Student: The target is a DUF4411 family protein from Lactococcus, possibly just one domain: MTKYLLDSNALIDAYDKLYPIGVFGSVWEWLITSKKFFITKQVYEELMAYDGDLKIWIQGHFEKNELIDEFIAVQEYALVADFLTSSGYWSEAGSGLWLNTSKTDPWLIAYGMHDSDCVIVTHENSSNPNPNSNSNSRKEPKIPFVASKNNVQVQHLWEVFSNENAVF

The starting antibody Fv, numbered sequentially along each chain, is: VH: QVQLVQSGAEVKKPGASVKVSCRASGYTFTDYLIHWVRQAPGQGLEWMGWSFPEHDITNYTQKFQGRVTLTTDTSINTAYMELSRLRPDDTAVYYCARTDVRSPFVSELDPWGQGTLVTVSS VL: QSVLTQPPSASGSPGQSVTISCTGTSNDPGLLKFVSWYQHHPGKAPKLMIYEVSKRASGVPDRFSGSKSGNTASLTVSGLQAEDEADYYCNSFPFFKKMVFGGGTKLTVL

In silico complex, binder last:
């Protein structure tokens, strides 16, 4: 049973730009009635800080007791953190952008490692860091690359609709 | 007002067990790890393990695996450290300390309990 | 035997600066990434002084500072005062793994 774990940028992008609910209400109805879409405690907190109507919609459709508790994946988080610090893909500053108290991305990947039914839904572009760079230009990690190196599947929301044969 | 209050000092004989309690107040007990650290006389601080009450997950240093049991009772916001088959060199002050699970790379142990002296002698 | 090595003692006179080192005994990239420092007066619980290498904990005077260079973290106490006489421990907790304390440094204020 596939579980789609939504990151904040996929939801924000979908709500504000791709599928405005006033025109695409059936998309949002499908998301909720499918019962396949989940958000973590930290993603919920990010969305509650977001200025806009998405916050109200999330509060109306996701009860706090229905949120994924990503902190069960502490052992998987340790593996992600090892990868970020020891693989050589990022500078200390670059890996530090993910290794802080409020960053949701490493916990999404850790939970995807913990629950093999999970697919992360994000609109981040895939980019491969250059491990042979002689500069400190090795920048922020990105979900598609880090997830792939840790055997966690990632899809764009369009891919989810295609794979689920969604009809609006 | 975040506080960890430990049980009182104990005197034990070799071969016995001891169970030290650590009662938490002033914060959401299940959101934090509880570490156990000891200091034998004339020695430095020695980490024993941590527990995560929300999911009943524990991690012990290899030295103490098989002798240490870390448990929690979330109904009374209390963590326990039990050390079995006590030896005289287990004489130490035992501390509990808290850290935020969201800060897994930062050793911000705050607060600490007041410490519990365990004396093992024949 | 700790994988974080500290000198067993350090000393200074009031008003001077003292630096305590903490050197990793293995070339583990995660071991020194996020070092903390604890002050421990006998009979009291340890107190967090510095976290994330260089950040001061709440209520810690700015005469305490931390830094890192290569495989060595440093705690510097400037403007040394009598109450700074204590044991000092460096500490690392790499991502839910084994937490490590240095062997400790006894700081004496002459």
């Amino acid at each position: 049973m596939t579980k789609y774990l939504l990151d904040s940028n996929a939801l924000i992008d979908a709500y504000d730009k791709l599928y405005p609910i006033g025109v695409f209400g059936s998309v949002w109805e499908w998301l909720i009635t499918s019962k396949k879409f989940f958000i973590t405690k930290q993603v919920y907190e990010e969305l509650m800080a977001y200025d806009g109507d998405l916050k109200i919609w999330i509060q109306g459709h996701f009860e706090k007791n229905e949120l994924i508790d990503e902190f069960i994946a502490v052992q998987e988080y340790a593996l992600v953190a090892d990868f970020l610090t020891s693989s050589g893909y990022w500078s200390e500053a670059g890996s530090g952008l993910w290794l802080n108290t409020s960053k949701t991305d490493p916990w999404l990947i850790a939970y995807g490692m913990h629950d093999s039914d999970c697919v992360i839904v994000t609109h981040e572009n895939s980019s491969n860091p250059n491990p042979n760079s002689n500069s400190n230009s090795r920048k922020e990690p990105k979900i598609p690359f880090v997830a792939s190196k840790n055997n966690v599947q990632v899809q764009h929301l369009w891919e989810v609709f295609s794979n689920e044969n969604a009809v609006f | 007002q975040v506080q960890l209050v430990q049980s009182g000092a104990e005197v034990k004989k070799p071969g016995a067990s001891v169970k030290v309690s650590c009662r938490a107040s002033g914060y959401t007990f299940t959101d934090y790890l509880i570490h156990w650290v000891r200091q034998a006389p004339g020695q430095g601080l020695e980490w024993m393990g941590w527990s995560f009450p929300e999911h009943d997950i524990t991690n012990y240093t290899q030295k103490f695996q098989g002798r240490v049991t870390l448990t929690t009772d979330t109904s009374i916001n209390t963590a326990y450290m039990e050390l079995s088959r006590l030896r005289p060199d287990d004489t130490a002050v035992y501390y509990c300390a808290r850290t935020d699970v969201r800060s897994p790379f930062v050793s911000e142990l705050d607060p600490w309990g007041q410490g519990t002296l365990v004396t093992v002698s024949s | 035997q700790s994988v974080l090595t500290q000198p067993p003692s350090a000393s200074g006179s009031p008003g001077q600066s003292v630096t305590i080192s903490c050197t990793g005994t293995s070339n583990d990239p995660g071991l020194l990434k996020f070092v903390s420092w604890y002050q421990h007066h006998p009979g009291k619980a340890p107190k967090l002084m510095i976290y994330e290498v260089s950040k001061r904990a709440s209520g810690v005077p700015d005469r305490f500072s931390g830094s890192k260079s290569g495989n060595t973290a440093s705690l510097t106490v400037s403007g040394l005062q009598a109450e700074d006489e204590a044991d000092y421990y460096c500490n690392s907790f790499p991502f839910f793994k084994k937490m490590v304390f240095g062997g400790g440094t006894k700081l004496t204020v002459l």

How does it sit?

Tutor: Every structure here, and every gain, loss or tie, is computed rather than measured. The Fv lies on a mostly helical surface. VH CDR-H2 meets target Asp69, Phe71, Ile72 and Val74, while CDR-H3 reaches Glu45, Phe71, Tyr77, Leu99 and Asn100. VL CDR-L3 covers the helical face from target Val74 to Thr85, and VL lysines form salt bridges with target Asp82 and Glu92.

Student: Does the VL Ala57 to Pro variant bind more or less avidly?

Tutor: Equally avidly, by prediction. Neither residue at this CDR-L2 position makes steady target contact, so the starting design remains the current lead.

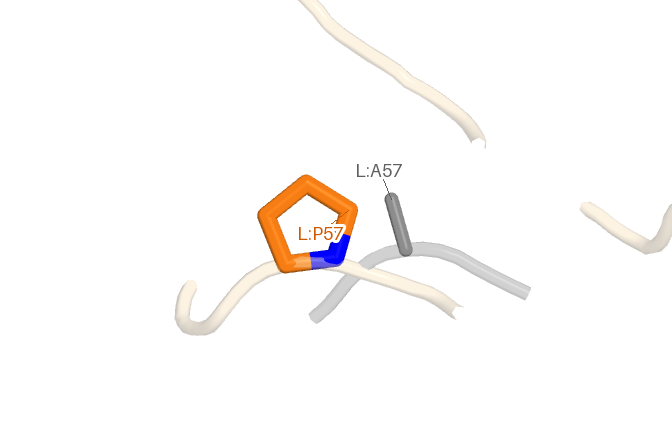
VL Ala57 to Pro, with the old side chain gray and the new orange; target residues, blue in these close-ups, are too distant to appear. Each close-up shows one of several predicted models, with close polar atoms joined by dashes; some don't hold up in repeat predictions, and the text doesn't count them.

Student: Would VH Phe105 to Lys hurt the grip?

Tutor: Yes, predicted binding weakens sharply. This CDR-H3 phenylalanine rests against target Leu99 and Asn100, whereas the lysine variant has no reliable placement. A charged side chain probably cannot replace the ring's nonpolar packing.

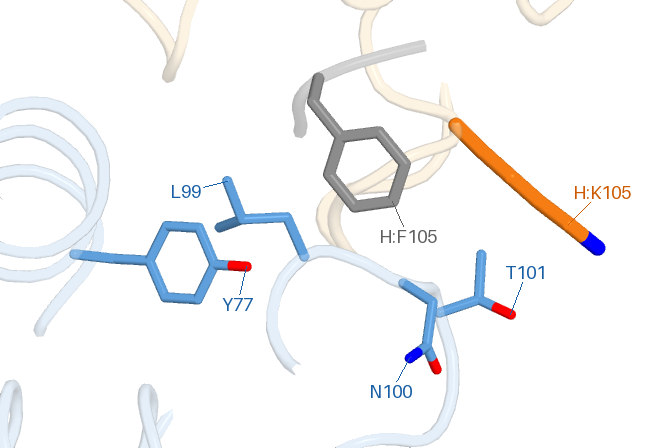
VH Phe105 to Lys, overlaid on the earlier pose, near target Tyr77, Leu99, Asn100 and Thr101.

Student: What happens if we go with VH Ser103 to Tyr?

Tutor: Predicted binding is roughly unchanged. The CDR-H3 serine only grazes target Thr101. Tyrosine packs against it, but VL Lys33 loses its hydrogen bond to the target Glu92 backbone, possibly offsetting any gain. Serine stays.

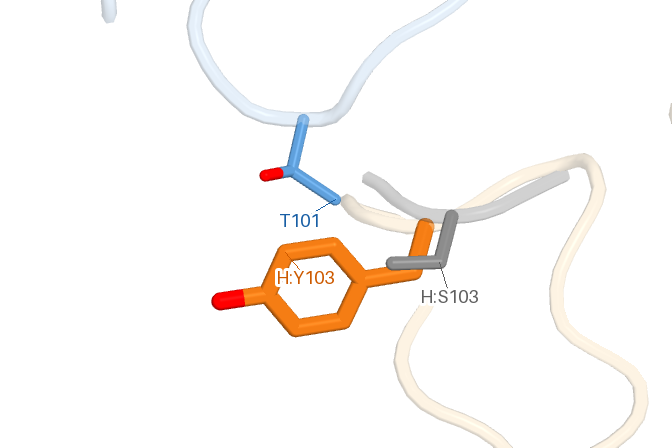
VH Ser103 to Tyr beside target Thr101.

Student: Would you expect VH His55 to Ile to loosen the hold?

Tutor: Yes, the modelled hold loosens greatly. In CDR-H2, histidine hydrogen-bonds to target Asp69 and lies against it and Ile72. With isoleucine, whose side chain cannot hydrogen-bond, no convincing pose emerges.

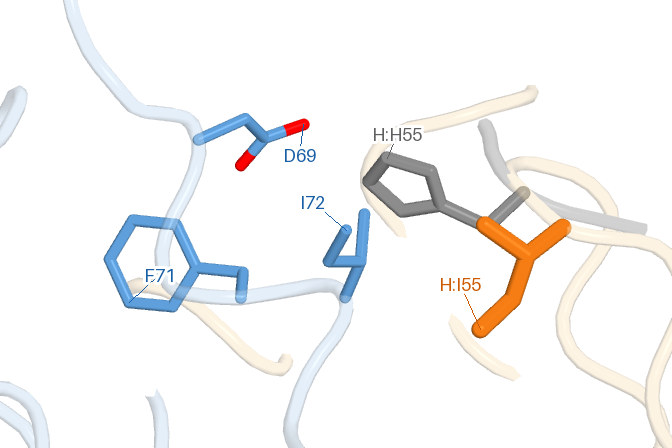
VH His55 to Ile near target Asp69, Phe71 and Ile72.

Student: Is VH Ser103 to Asp more or less avid than the current lead?

Tutor: About equal in predicted affinity. Aspartate also settles against target Thr101, and VL Lys97 gains contact with target Ala78. The position seems tolerant of both bulk and negative charge, and we keep serine.

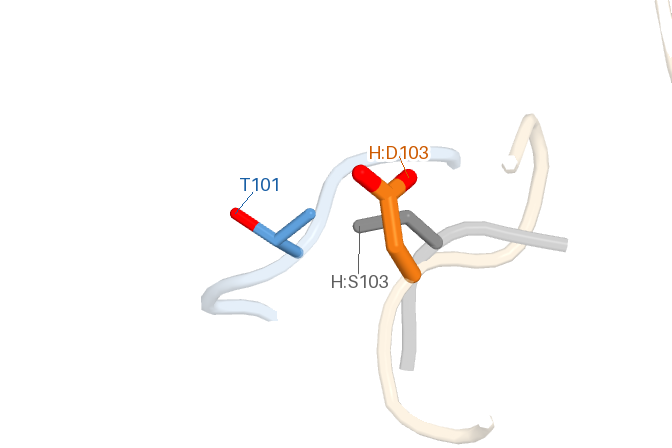
VH Ser103 to Asp beside target Thr101.

Student: Would VL Lys33 to Tyr weaken the grip?

Tutor: No, it is predicted to improve it. The CDR-L1 lysine only hydrogen-bonds to the target Glu92 backbone. Tyrosine keeps that bond, adds bonds to target Ser95 and the Gly96 backbone, and packs against Thr85, Glu92, Gly96 and Leu99. Its ring likely covers surface that lysine leaves unused. This becomes the current lead.

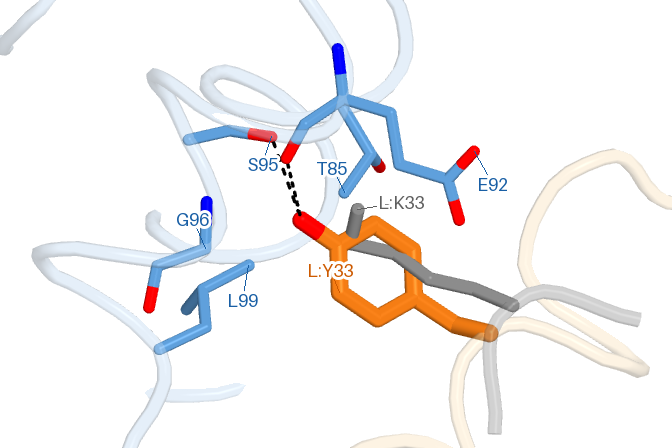
VL Lys33 to Tyr among target Thr85, Glu92, Ser95, Gly96 and Leu99.

Student: What happens with VH Arg102 to Ile?

Tutor: Predicted binding gets weaker. This CDR-H3 arginine forms a salt bridge with target Glu45 and leans on Phe71. Isoleucine keeps only the Phe71 contact, suggesting that the charge pairing matters.

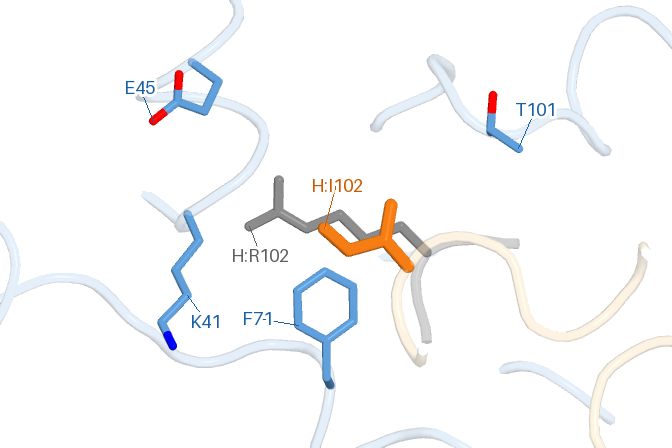
VH Arg102 to Ile near target Lys41, Glu45, Phe71 and Thr101.

Student: Would VH Arg102 to Ser loosen the hold?

Tutor: Yes, it loosens in the model. Serine likewise touches target Phe71 without bridging to Glu45. Since polar and nonpolar replacements both fall short, arginine's charge and reach are the likely reason. It stays.

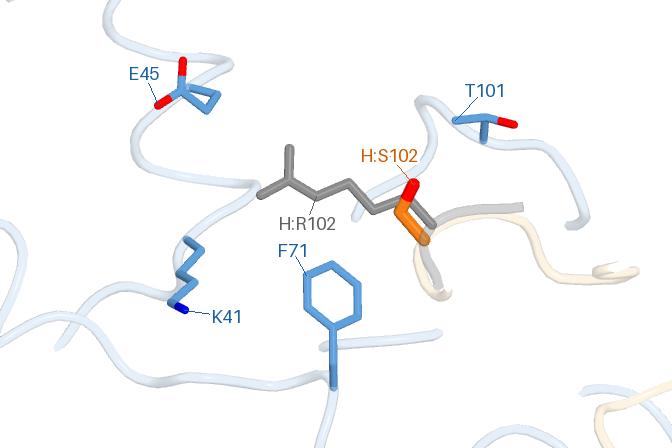
VH Arg102 to Ser near target Lys41, Glu45, Phe71 and Thr101.

Student: Does VH His55 to Arg bind more or less avidly?

Tutor: Far less avidly, the prediction says, with no dependable pose. Arginine could in principle pair with target Asp69, yet it fares poorly, like isoleucine. The site probably suits histidine's combination of compact shape and hydrogen bonding.

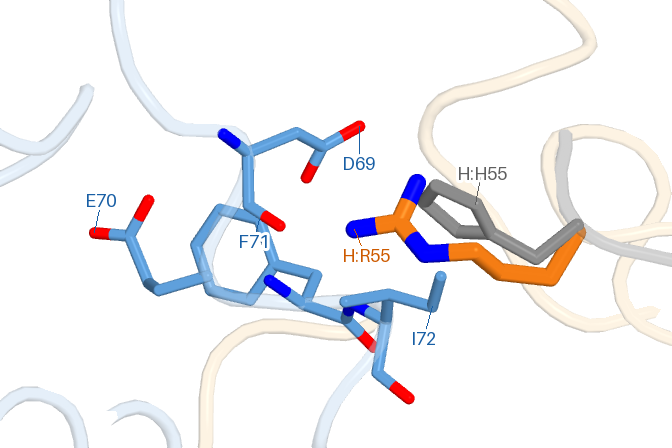
VH His55 to Arg, overlaid on the earlier pose, near target Asp69, Glu70, Phe71 and Ile72.

Student: Would VH Val106 to Lys hurt the grip?

Tutor: No, the computed grip improves. Valine has no lasting target contact, while the longer lysine reaches from CDR-H3 to pack against target Val74. VH Arg102 gains contact with target Thr101, and VH Pro104 with target Leu99 and Asn100. Meanwhile VH Phe52 leaves target Val74, and VL Phe95 leaves target Ala81 and Thr85. The benefit may come from this wider resettling. The variant becomes the current lead.

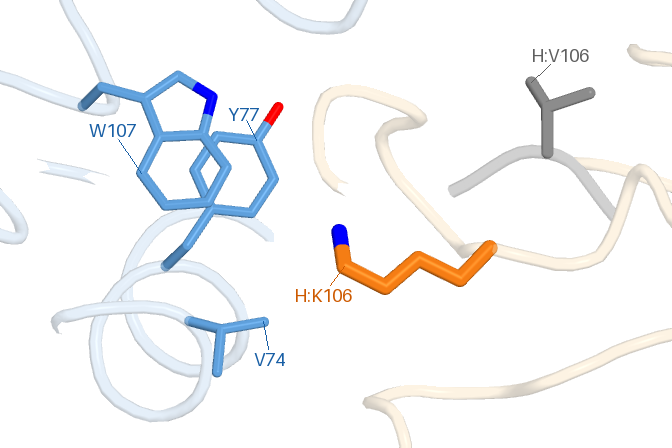
VH Val106 to Lys, with the old binder overlaid on the new pose, near target Val74, Tyr77 and Trp107.

Student: What happens if we choose VL Phe96 to Gly?

Tutor: Predicted binding improves. By now this CDR-L3 phenylalanine lies against target Tyr77 and Ala78, and glycine merely brushes Ala78. However, VH Pro104 shifts from target Leu99 and Asn100 onto Val74 and Trp107, and VH Ser103 replaces VH Arg102 against target Thr101. Removing the ring plausibly gives CDR-H3 room to fit better. Glycine joins the current lead.

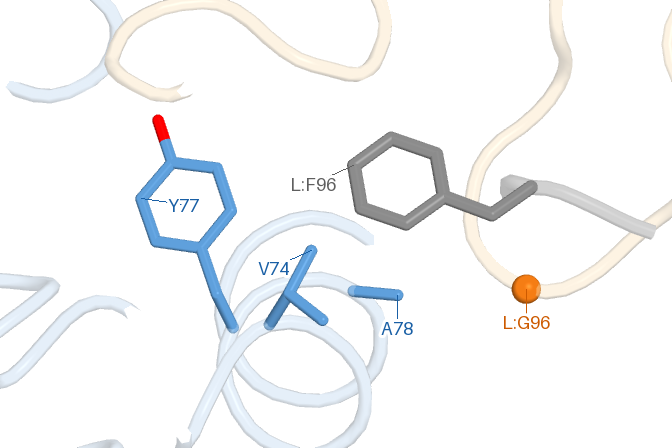
VL Phe96 to Gly near target Val74, Tyr77 and Ala78.

Student: Would you expect VH Pro104 to Leu to loosen the hold?

Tutor: No, the predicted hold is about the same. Proline nestles against target Val74, Tyr77 and Trp107, while leucine only skims Val74. Neighbors may compensate: VH Val101 picks up target Val74, and VH Arg102 takes target Thr101 back from VH Ser103. We keep proline.

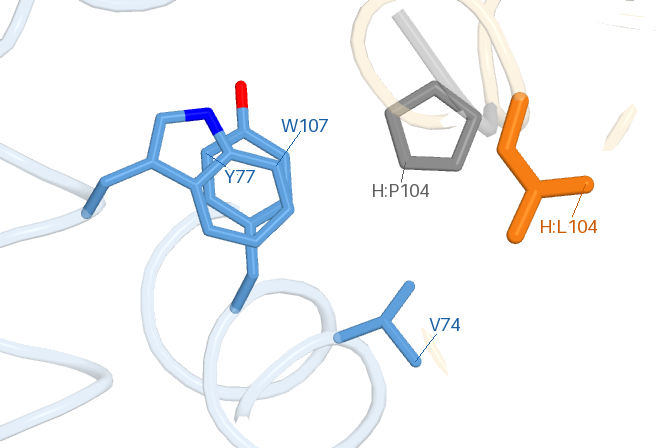
VH Pro104 to Leu near target Val74, Tyr77 and Trp107.

Student: Is VL Tyr33 to Trp more or less avid?

Tutor: Equally avid, as modelled. Tryptophan packs against target Thr85, Glu92, Ser95 and Leu99 without tyrosine's hydrogen bonds, and VL Asp28 comes near the similarly charged target Asp82. The tie suggests that aromatic coverage matters more than those particular bonds. Tyrosine stays.

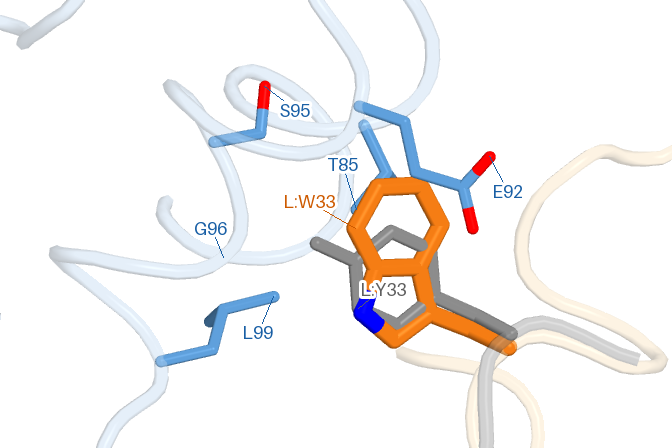
VL Tyr33 to Trp among target Thr85, Glu92, Ser95, Gly96 and Leu99.

Student: Would VL Phe95 to Lys hurt the grip?

Tutor: Yes, it is expected to weaken binding. This CDR-L3 ring covers target Ala81, Asp82, Thr85 and Leu99, whereas lysine touches target Leu79 instead. Hydrogen bonds from VH Lys106 to target Thr101 and from VL Tyr33 to target Ser95 also disappear. The ring probably helps position the surrounding interface, and we retain it.

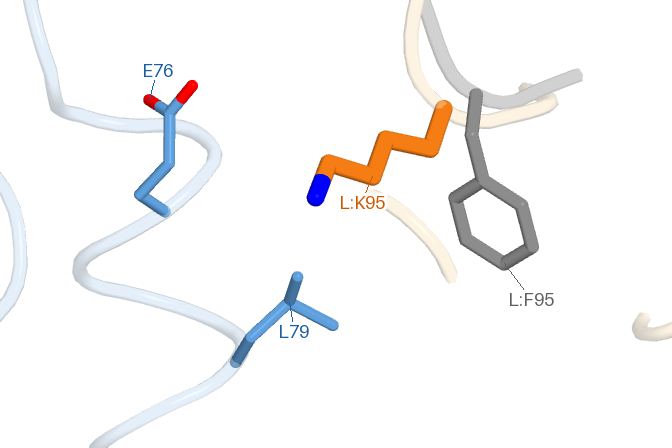
VL Phe95 to Lys, with the old binder overlaid on the new pose, near target Glu76 and Leu79.

Student: Which design is best overall?

Tutor: The one carrying the substitutions VL Lys33 to Tyr, VH Val106 to Lys and VL Phe96 to Gly. It has a confidently modelled interface and is predicted to bind far better than the start: VH: QVQLVQSGAEVKKPGASVKVSCRASGYTFTDYLIHWVRQAPGQGLEWMGWSFPEHDITNYTQKFQGRVTLTTDTSINTAYMELSRLRPDDTAVYYCARTDVRSPFKSELDPWGQGTLVTVSS VL: QSVLTQPPSASGSPGQSVTISCTGTSNDPGLLYFVSWYQHHPGKAPKLMIYEVSKRASGVPDRFSGSKSGNTASLTVSGLQAEDEADYYCNSFPFGKKMVFGGGTKLTVL

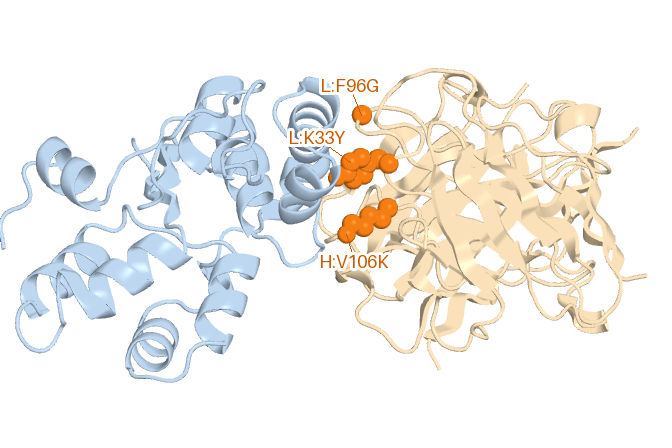
The final complex, with the target pale blue, the binder pale orange and the substituted side chains as orange spheres.

Student: So what does this target want from a binder?

Tutor: The predictions favor aromatic rings along its helical face: VH Phe105, now against target Val74, Tyr77 and Ala78; VL Phe95 over target Ala81, Asp82, Thr85 and Leu99; and tyrosine or tryptophan at VL position 33 near target Glu92. They favor VH His55 beside target Asp69, and VH Lys106, which now hydrogen-bonds to target Thr101 and the Leu99 backbone. Arginine is preferred at VH position 102, although its salt bridge to target Glu45 is absent from the final model. Glycine at VL position 96 seems to leave useful room, while VH positions 103 and 104 tolerate the changes tried.

The predictions argue against lysine in place of VH Phe105 or VL Phe95, isoleucine or serine for VH Arg102, and isoleucine or arginine for VH His55.